# Mutating a nanobody against SpoVG

Target, the bacterial septation protein SpoVG: MSEELSLKVVRLHRFDGESKTKAFVDISLGDFIIKGLRVLEGKKGLFLGMPQEKAKDGKWYNAFYPITKEARQSLSDLVLAAYQE

Starting nanobody (VHH): EVQLVESGGGLVQAGDSLRLSCTASGRTFGLKARAWFRQAPGKEREFVSVINTLDGWTDYADSVRGRFSISADSAKNTVYLQMNSLKPEDTAVYYCAVGNDLYDDEVDDPEEYHHWGQGTQVTVSS

The predicted pose of the binder on its target:
């Protein structure tokens, strides 16, 4: 059978304010949970933001992120579709 | 200890072209945005262009759209800015920067970028 890890949205919390952040999203990646993805509204529409952690230098770094174009697109499609339902 | 080195600046005439290069060294894994900013004398540093090296997505400031083109060579960890149809108002120190895999609204905010080069001077005479 397939050995591919499945991606699923497991929690989606929408915001009704004027914030650029429109939702926080948690996903599963197989047997793992990834928390803190974001749906963001920009000047060109909605886009996916990755979970971030603040480093000792005061800058925010992505804690979880795709390393291929295809992985990013798949994740974005999944999360944004869930948000727009 | 990421280091960015710009090159390719110089003095040119209005209408000329220049190509800037920025080579990154050190650990840039996960920092997929490569951007150019510029700062003219007496002005604030302003966004010029960005490429997201994960997927090739690009954006440009309105003042350079159609004249400037950003590209990347991932094998050399280098980003390029091709500047065509240069104008005197393009005169500035050009800085490259790296940040997270930025998209859309956050690309023109210098605070979103983690590391900066020393800058290269571009002077366009009329």

The site on SpoVG takes in strand residues F47 and K59–N62, loop residues K20, G42–G45 and Y65–T68, and helix residues K69 and R72. All structures and binding effects here come from computation, not from experiment.

Each variant mutates the template, meaning the best design so far, and is compared with it. Numbering is sequential along each chain, not an antibody scheme.

## 1. L54→Y, D104→K, Y113→L

In CDR2, L54 rests against target I67, T68 and R72. In CDR3, D104 contacts target G42, K43 and F47 and hydrogen-bonds to the K43 and K44 backbone, while Y113 grazes target K59.

Bearing these mutations, the binder is predicted to bind far less strongly, and the template stays. No reliable pose emerges. A lysine facing target lysines may be repelled, but the three effects cannot be separated.

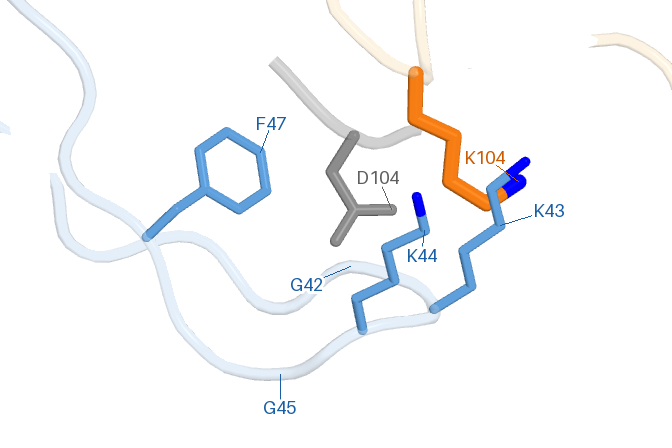
D104→K near target K43, K44 and F47, overlaid on the template's pose, with the old side chain gray, the new one orange and target residues blue. Only one of the repeated predictions is pictured each time, with dashes for its possible hydrogen bonds; some don't hold up in repeat predictions, and the text doesn't count them.

## 2. D105→E

D105 in CDR3 lightly brushes target K20 and E41–K43.

The sequence containing D105→E is predicted to bind about as tightly and is not adopted. E105 reaches target G42 and K43, but binder D59 loses its salt bridge to target K44 and some hydrogen bonds rearrange. Gains and losses may cancel.

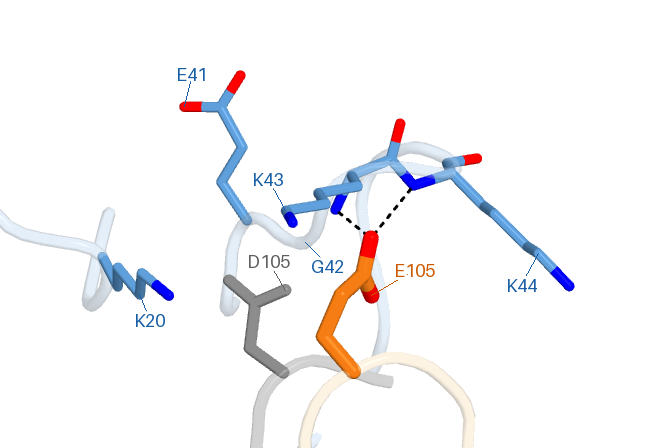
D105→E beside target K20 and E41–K44.

## 3. H114→N

H114 in CDR3 lies against target K59 and Y61 and hydrogen-bonds to the W60 backbone.

The predicted outcome is improved engagement, and this variant becomes the template. N114 makes the same contacts, while binder N100 gains contact with target Y61 and a hydrogen bond to the N62 backbone. The smaller amide may let CDR3 settle against this strand, although some polar contacts are lost elsewhere.

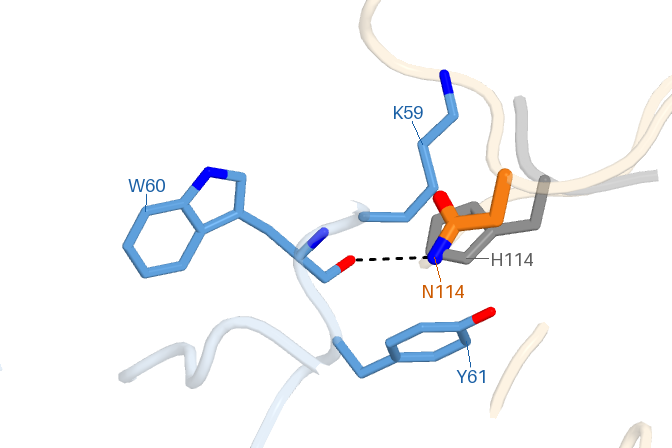
H114→N beside target K59, W60 and Y61.

## 4. K32→Y

K32 in CDR1 has no lasting contact with the target.

The modelled interaction gains strength over the template, so Y32 is carried forward. It hydrogen-bonds to the backbone of target P66, and binder N52 and D55 now engage target R72, though binder F29 loses contact. Tyrosine probably supplies a well-placed donor while removing positive charge near a basic surface.

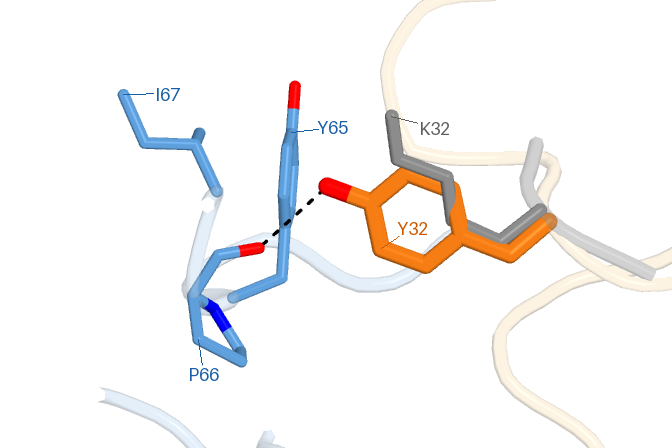
K32→Y beside target Y65, P66 and I67.

## 5. N100→W

N100 in CDR3 sits against target Y61 and N62 and hydrogen-bonds to the backbone of W60 and N62.

Relative to the template, N100→W makes the predicted interaction far weaker and is dropped. W100 reaches target Y65 but loses the N62 hydrogen bond, and binder L31, N114 and H115 all lose contact with target Y61. The indole probably crowds its neighbours away.

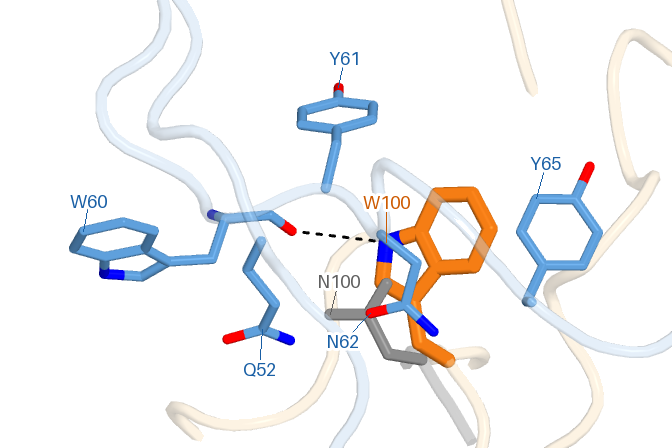
N100→W among target W60, Y61, N62 and Y65.

## 6. N114→T

N114 hydrogen-bonds to the backbone of target W60 and leans on Y61.

The binder carrying N114→T underperforms the template in the prediction, so N114 stays. T114 still meets target Y61 and bonds through its own backbone to target K59, but the W60 bond is gone. Histidine and asparagine both make that bond, suggesting threonine is too short.

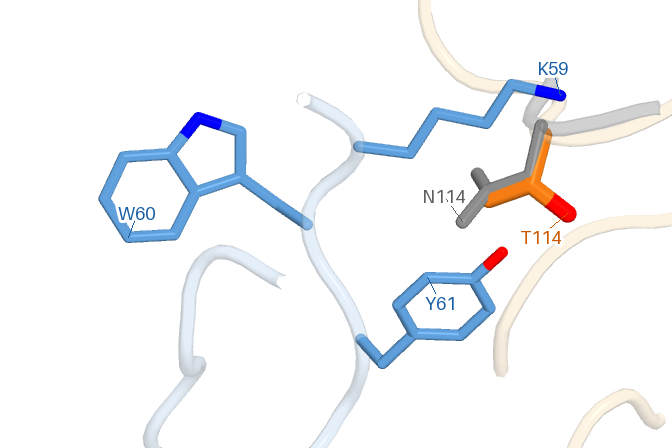
N114→T beside target K59, W60 and Y61.

## 7. D104→W

D104 nestles against target G42–K44 and F47, hydrogen-bonding to the K43 and K44 backbone.

Bearing D104→W, the binder is expected to bind less strongly, and the template is unchanged. W104 retains only the contact with target F47. An indole probably cannot replace a carboxylate that suits both the loop's backbone amides and its lysines.

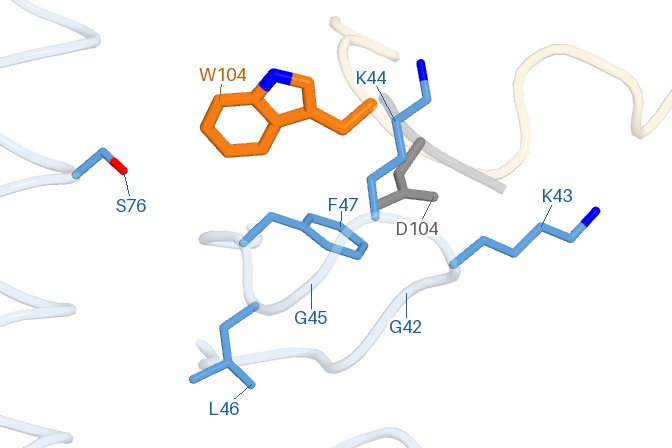
D104→W near the target's G42–G45 loop and F47.

## 8. F29→E, A33→S, Y103→H

In CDR1, F29 only skims target Y65 and A33 makes no steady contact. Y103 in CDR3 rests on target F47.

This sequence is predicted to bind more tightly and becomes the template, with all three mutations. Their own contacts hardly change. Nearby, binder D104 trades its hold on target G42 and K43 for a salt bridge to K44, and binder D105 takes over those contacts. Added negative charge may help, but no single mutation can be credited.

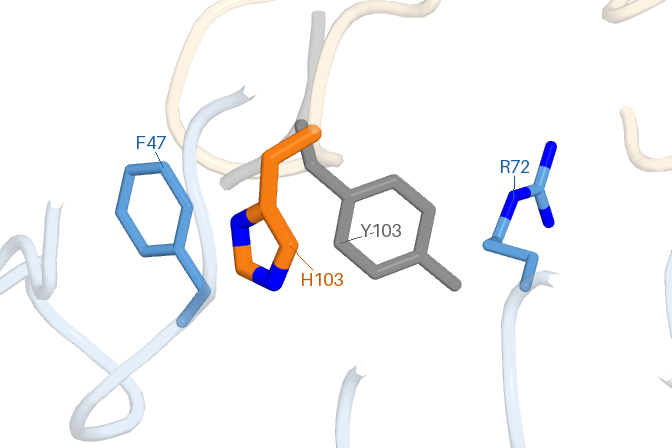
Y103→H beside target F47 and R72.

## 9. E29→P, Y32→L, N100→Y

E29 grazes target Y65, while Y32 lies against it and bonds to the P66 backbone. N100 bonds to the backbone of target W60 and N62.

The computed outcome is a large loss of engagement, and the variant is discarded. It has no dependable pose to inspect. Leucine lacks the hydroxyl of Y32, tyrosine may crowd position 100 as tryptophan seems to, and proline restricts CDR1; any could contribute.

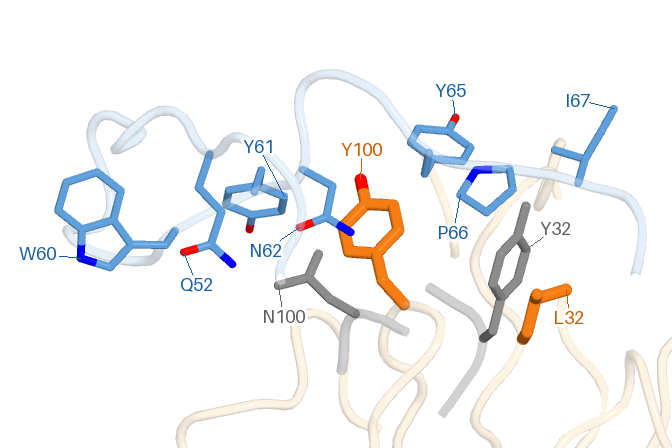
N100→Y and Y32→L near target W60–N62 and Y65–I67.

## 10. G30→V, D55→Y, D104→F

G30 in CDR1 brushes target Y65. D55 in CDR2 contacts target K69 and forms a salt bridge with R72, and D104 forms one with target K44.

The modelled interaction loses much of its strength, so the template stands. V30 meets target Y61 and Y65, and Y55 spreads across target P66–K69 and R72, but F104 finds no steady partner. Losing both acids' salt bridges, and binder Y32's bond to target P66, plausibly outweighs the added packing.

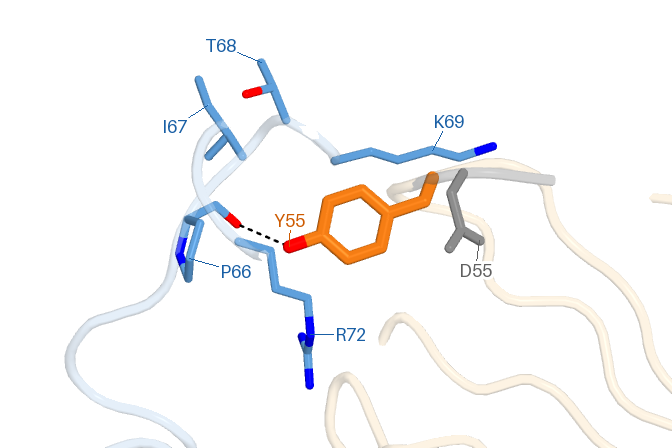
D55→Y beside target P66–K69 and R72.

## 11. L54→D

L54 fits against target I67, T68, K69 and R72.

Relative to the template, L54→D makes the predicted interaction far weaker, and leucine is retained. D54 forms a salt bridge with target R72 but lets go of the other residues. Even beside basic side chains, this spot appears to need nonpolar packing more than another charge.

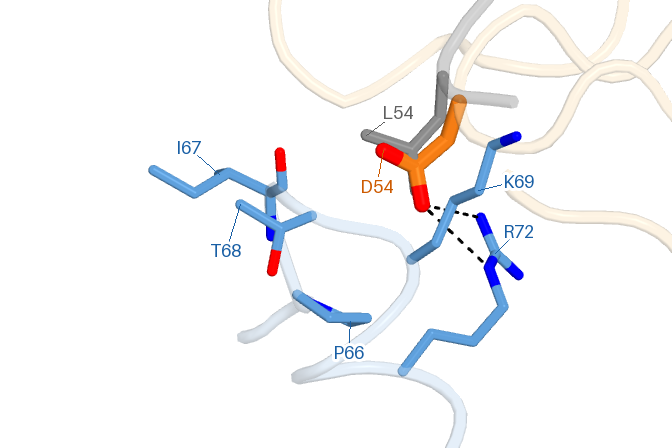
L54→D beside target P66–K69 and R72.

## 12. N100→Q

N100 contacts target Y61 and N62 and bonds to the W60 and N62 backbone.

The binder carrying N100→Q falls short of the template in predicted binding and is set aside. Q100 keeps those contacts, but binder L31 leaves target Y61 and binder N52 loses its bond to target R72. The extra methylene may nudge the other loops out of place.

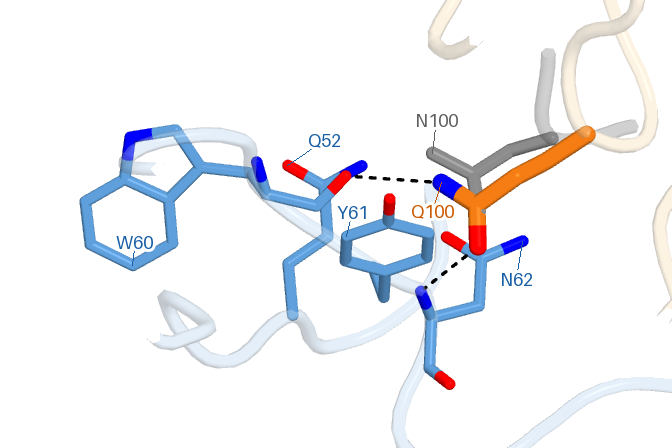
N100→Q among target Q52, W60, Y61 and N62.

## 13. Y113→I

Y113 has no persistent target contact in this template.

Bearing Y113→I, the binder has roughly unchanged predicted strength, and Y113 stays. A backbone hydrogen bond to target K59 passes from binder N114 to I113. The side chain itself seems to matter little.

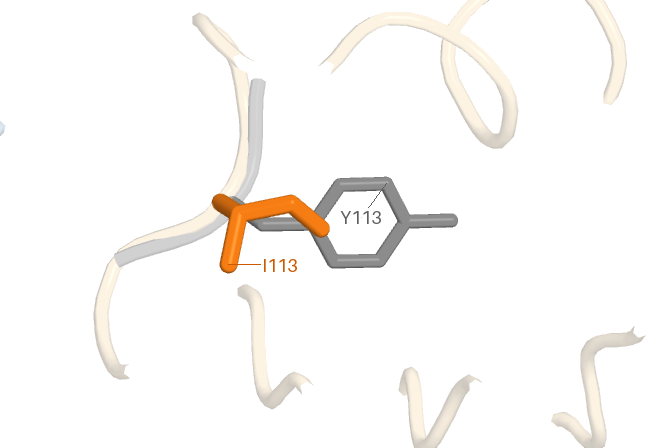
Y113→I, with no target residue close enough to draw.

## 14. Y32→W, D55→Q, H103→L

Y32 touches target Y65 and bonds to the P66 backbone, D55 pairs with target R72, and H103 rests on target F47.

This sequence is predicted to bind far more loosely and is not kept. L103 adds contact with target K20 and G42, but W32 loses the P66 bond and Q55 the salt bridge. Binder D104 also loses its bridge to target K44. These polar losses are a likely cause, though none is isolated.

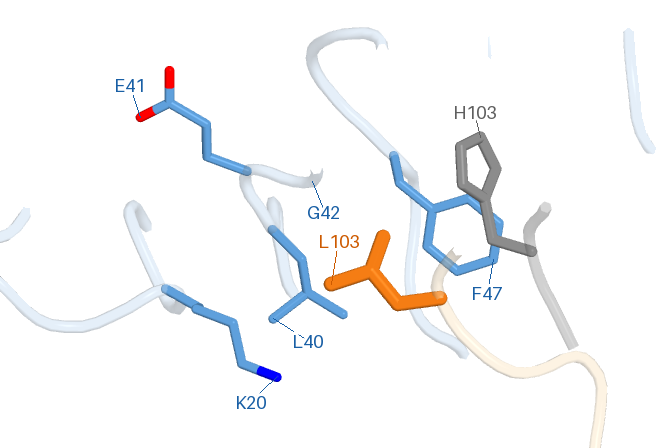
H103→L among target K20, L40–G42 and F47.

## 15. D101→N

D101 in CDR3 forms a salt bridge with target R72.

The predicted outcome is a large loss of engagement, so D101 remains. N101 holds no steady contact, and binder N52 also releases target R72. Because aspartate and asparagine are nearly the same size, the charge is probably what matters.

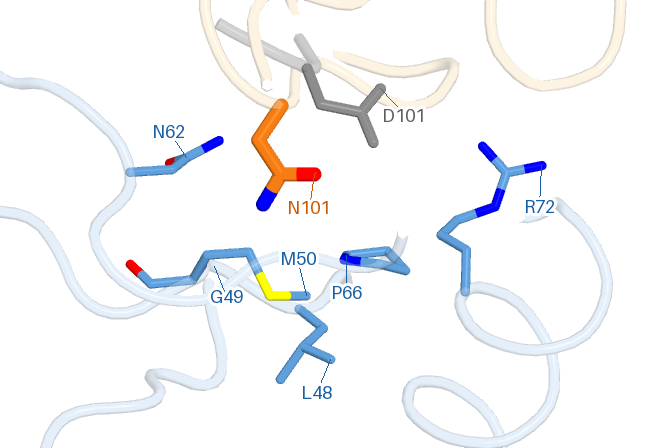
D101→N near target N62, P66 and R72.

## 16. N100→A

N100 lies along target Y61 and N62, bonded to the W60 and N62 backbone.

The modelled interaction loses strength against the template, which is retained. A100 makes neither hydrogen bond and scarcely reaches target N62. Together with the glutamine and tryptophan variants, this suggests the position needs both asparagine's amide and its length.

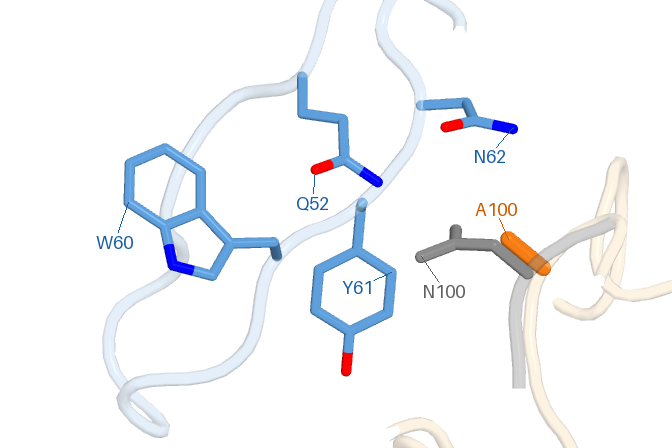
N100→A among target Q52, W60, Y61 and N62.

## 17. G30→L

G30 has only glancing contact with target Y65.

Relative to the template, G30→L makes the predicted interaction weaker, and glycine stays. L30 adds packing against target Y61 and Y65, so the contacts do not explain the loss. CDR1 may need glycine's backbone freedom.

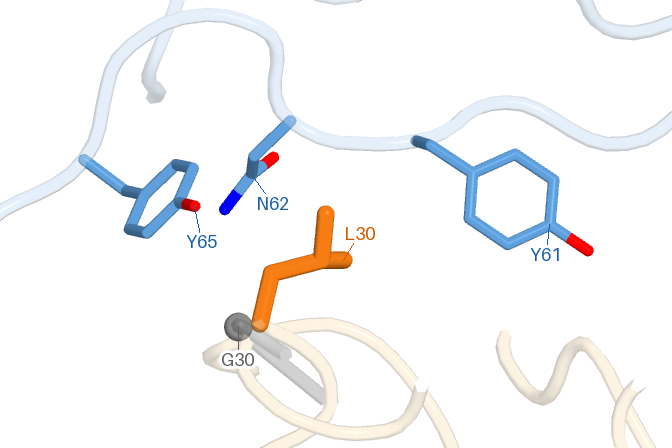
G30→L beside target Y61, N62 and Y65.

## The best design and what SpoVG favors

The best design is variant 8, which carries F29→E, K32→Y, A33→S, Y103→H and H114→N. It is predicted to bind far better than the starting nanobody, with a confidently modelled interface.

Final sequence: EVQLVESGGGLVQAGDSLRLSCTASGRTEGLYSRAWFRQAPGKEREFVSVINTLDGWTDYADSVRGRFSISADSAKNTVYLQMNSLKPEDTAVYYCAVGNDLHDDEVDDPEEYNHWGQGTQVTVSS

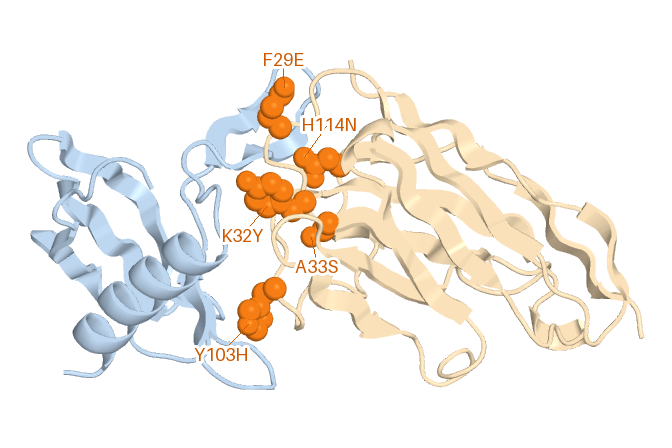
The final complex, with the target pale blue, the binder pale orange and side chains that differ from the start as orange spheres.

The predictions favor acids facing the target's basic residues. Binder D101 and D55 pair with target R72, D104 with K44, and E106 with K20. Single mutations support D101 and D104, while the evidence for D55 comes from combined changes and E106 is untested.

Along the target's W60–N62 strand, they favor asparagines at binder positions 100 and 114 that hydrogen-bond to the backbone. Near target Y65–K69, they favor Y32, which bonds to the P66 backbone, and nonpolar L54. Binder positions 105 and 113 tolerate the one isolated change tried at each.

The predictions argue against neutralizing D101, making position 54 acidic, lengthening or shortening N100, and adding bulk at 30 or 104. Extra contact area is not favored when it costs a salt bridge or a hydrogen bond to the target's backbone.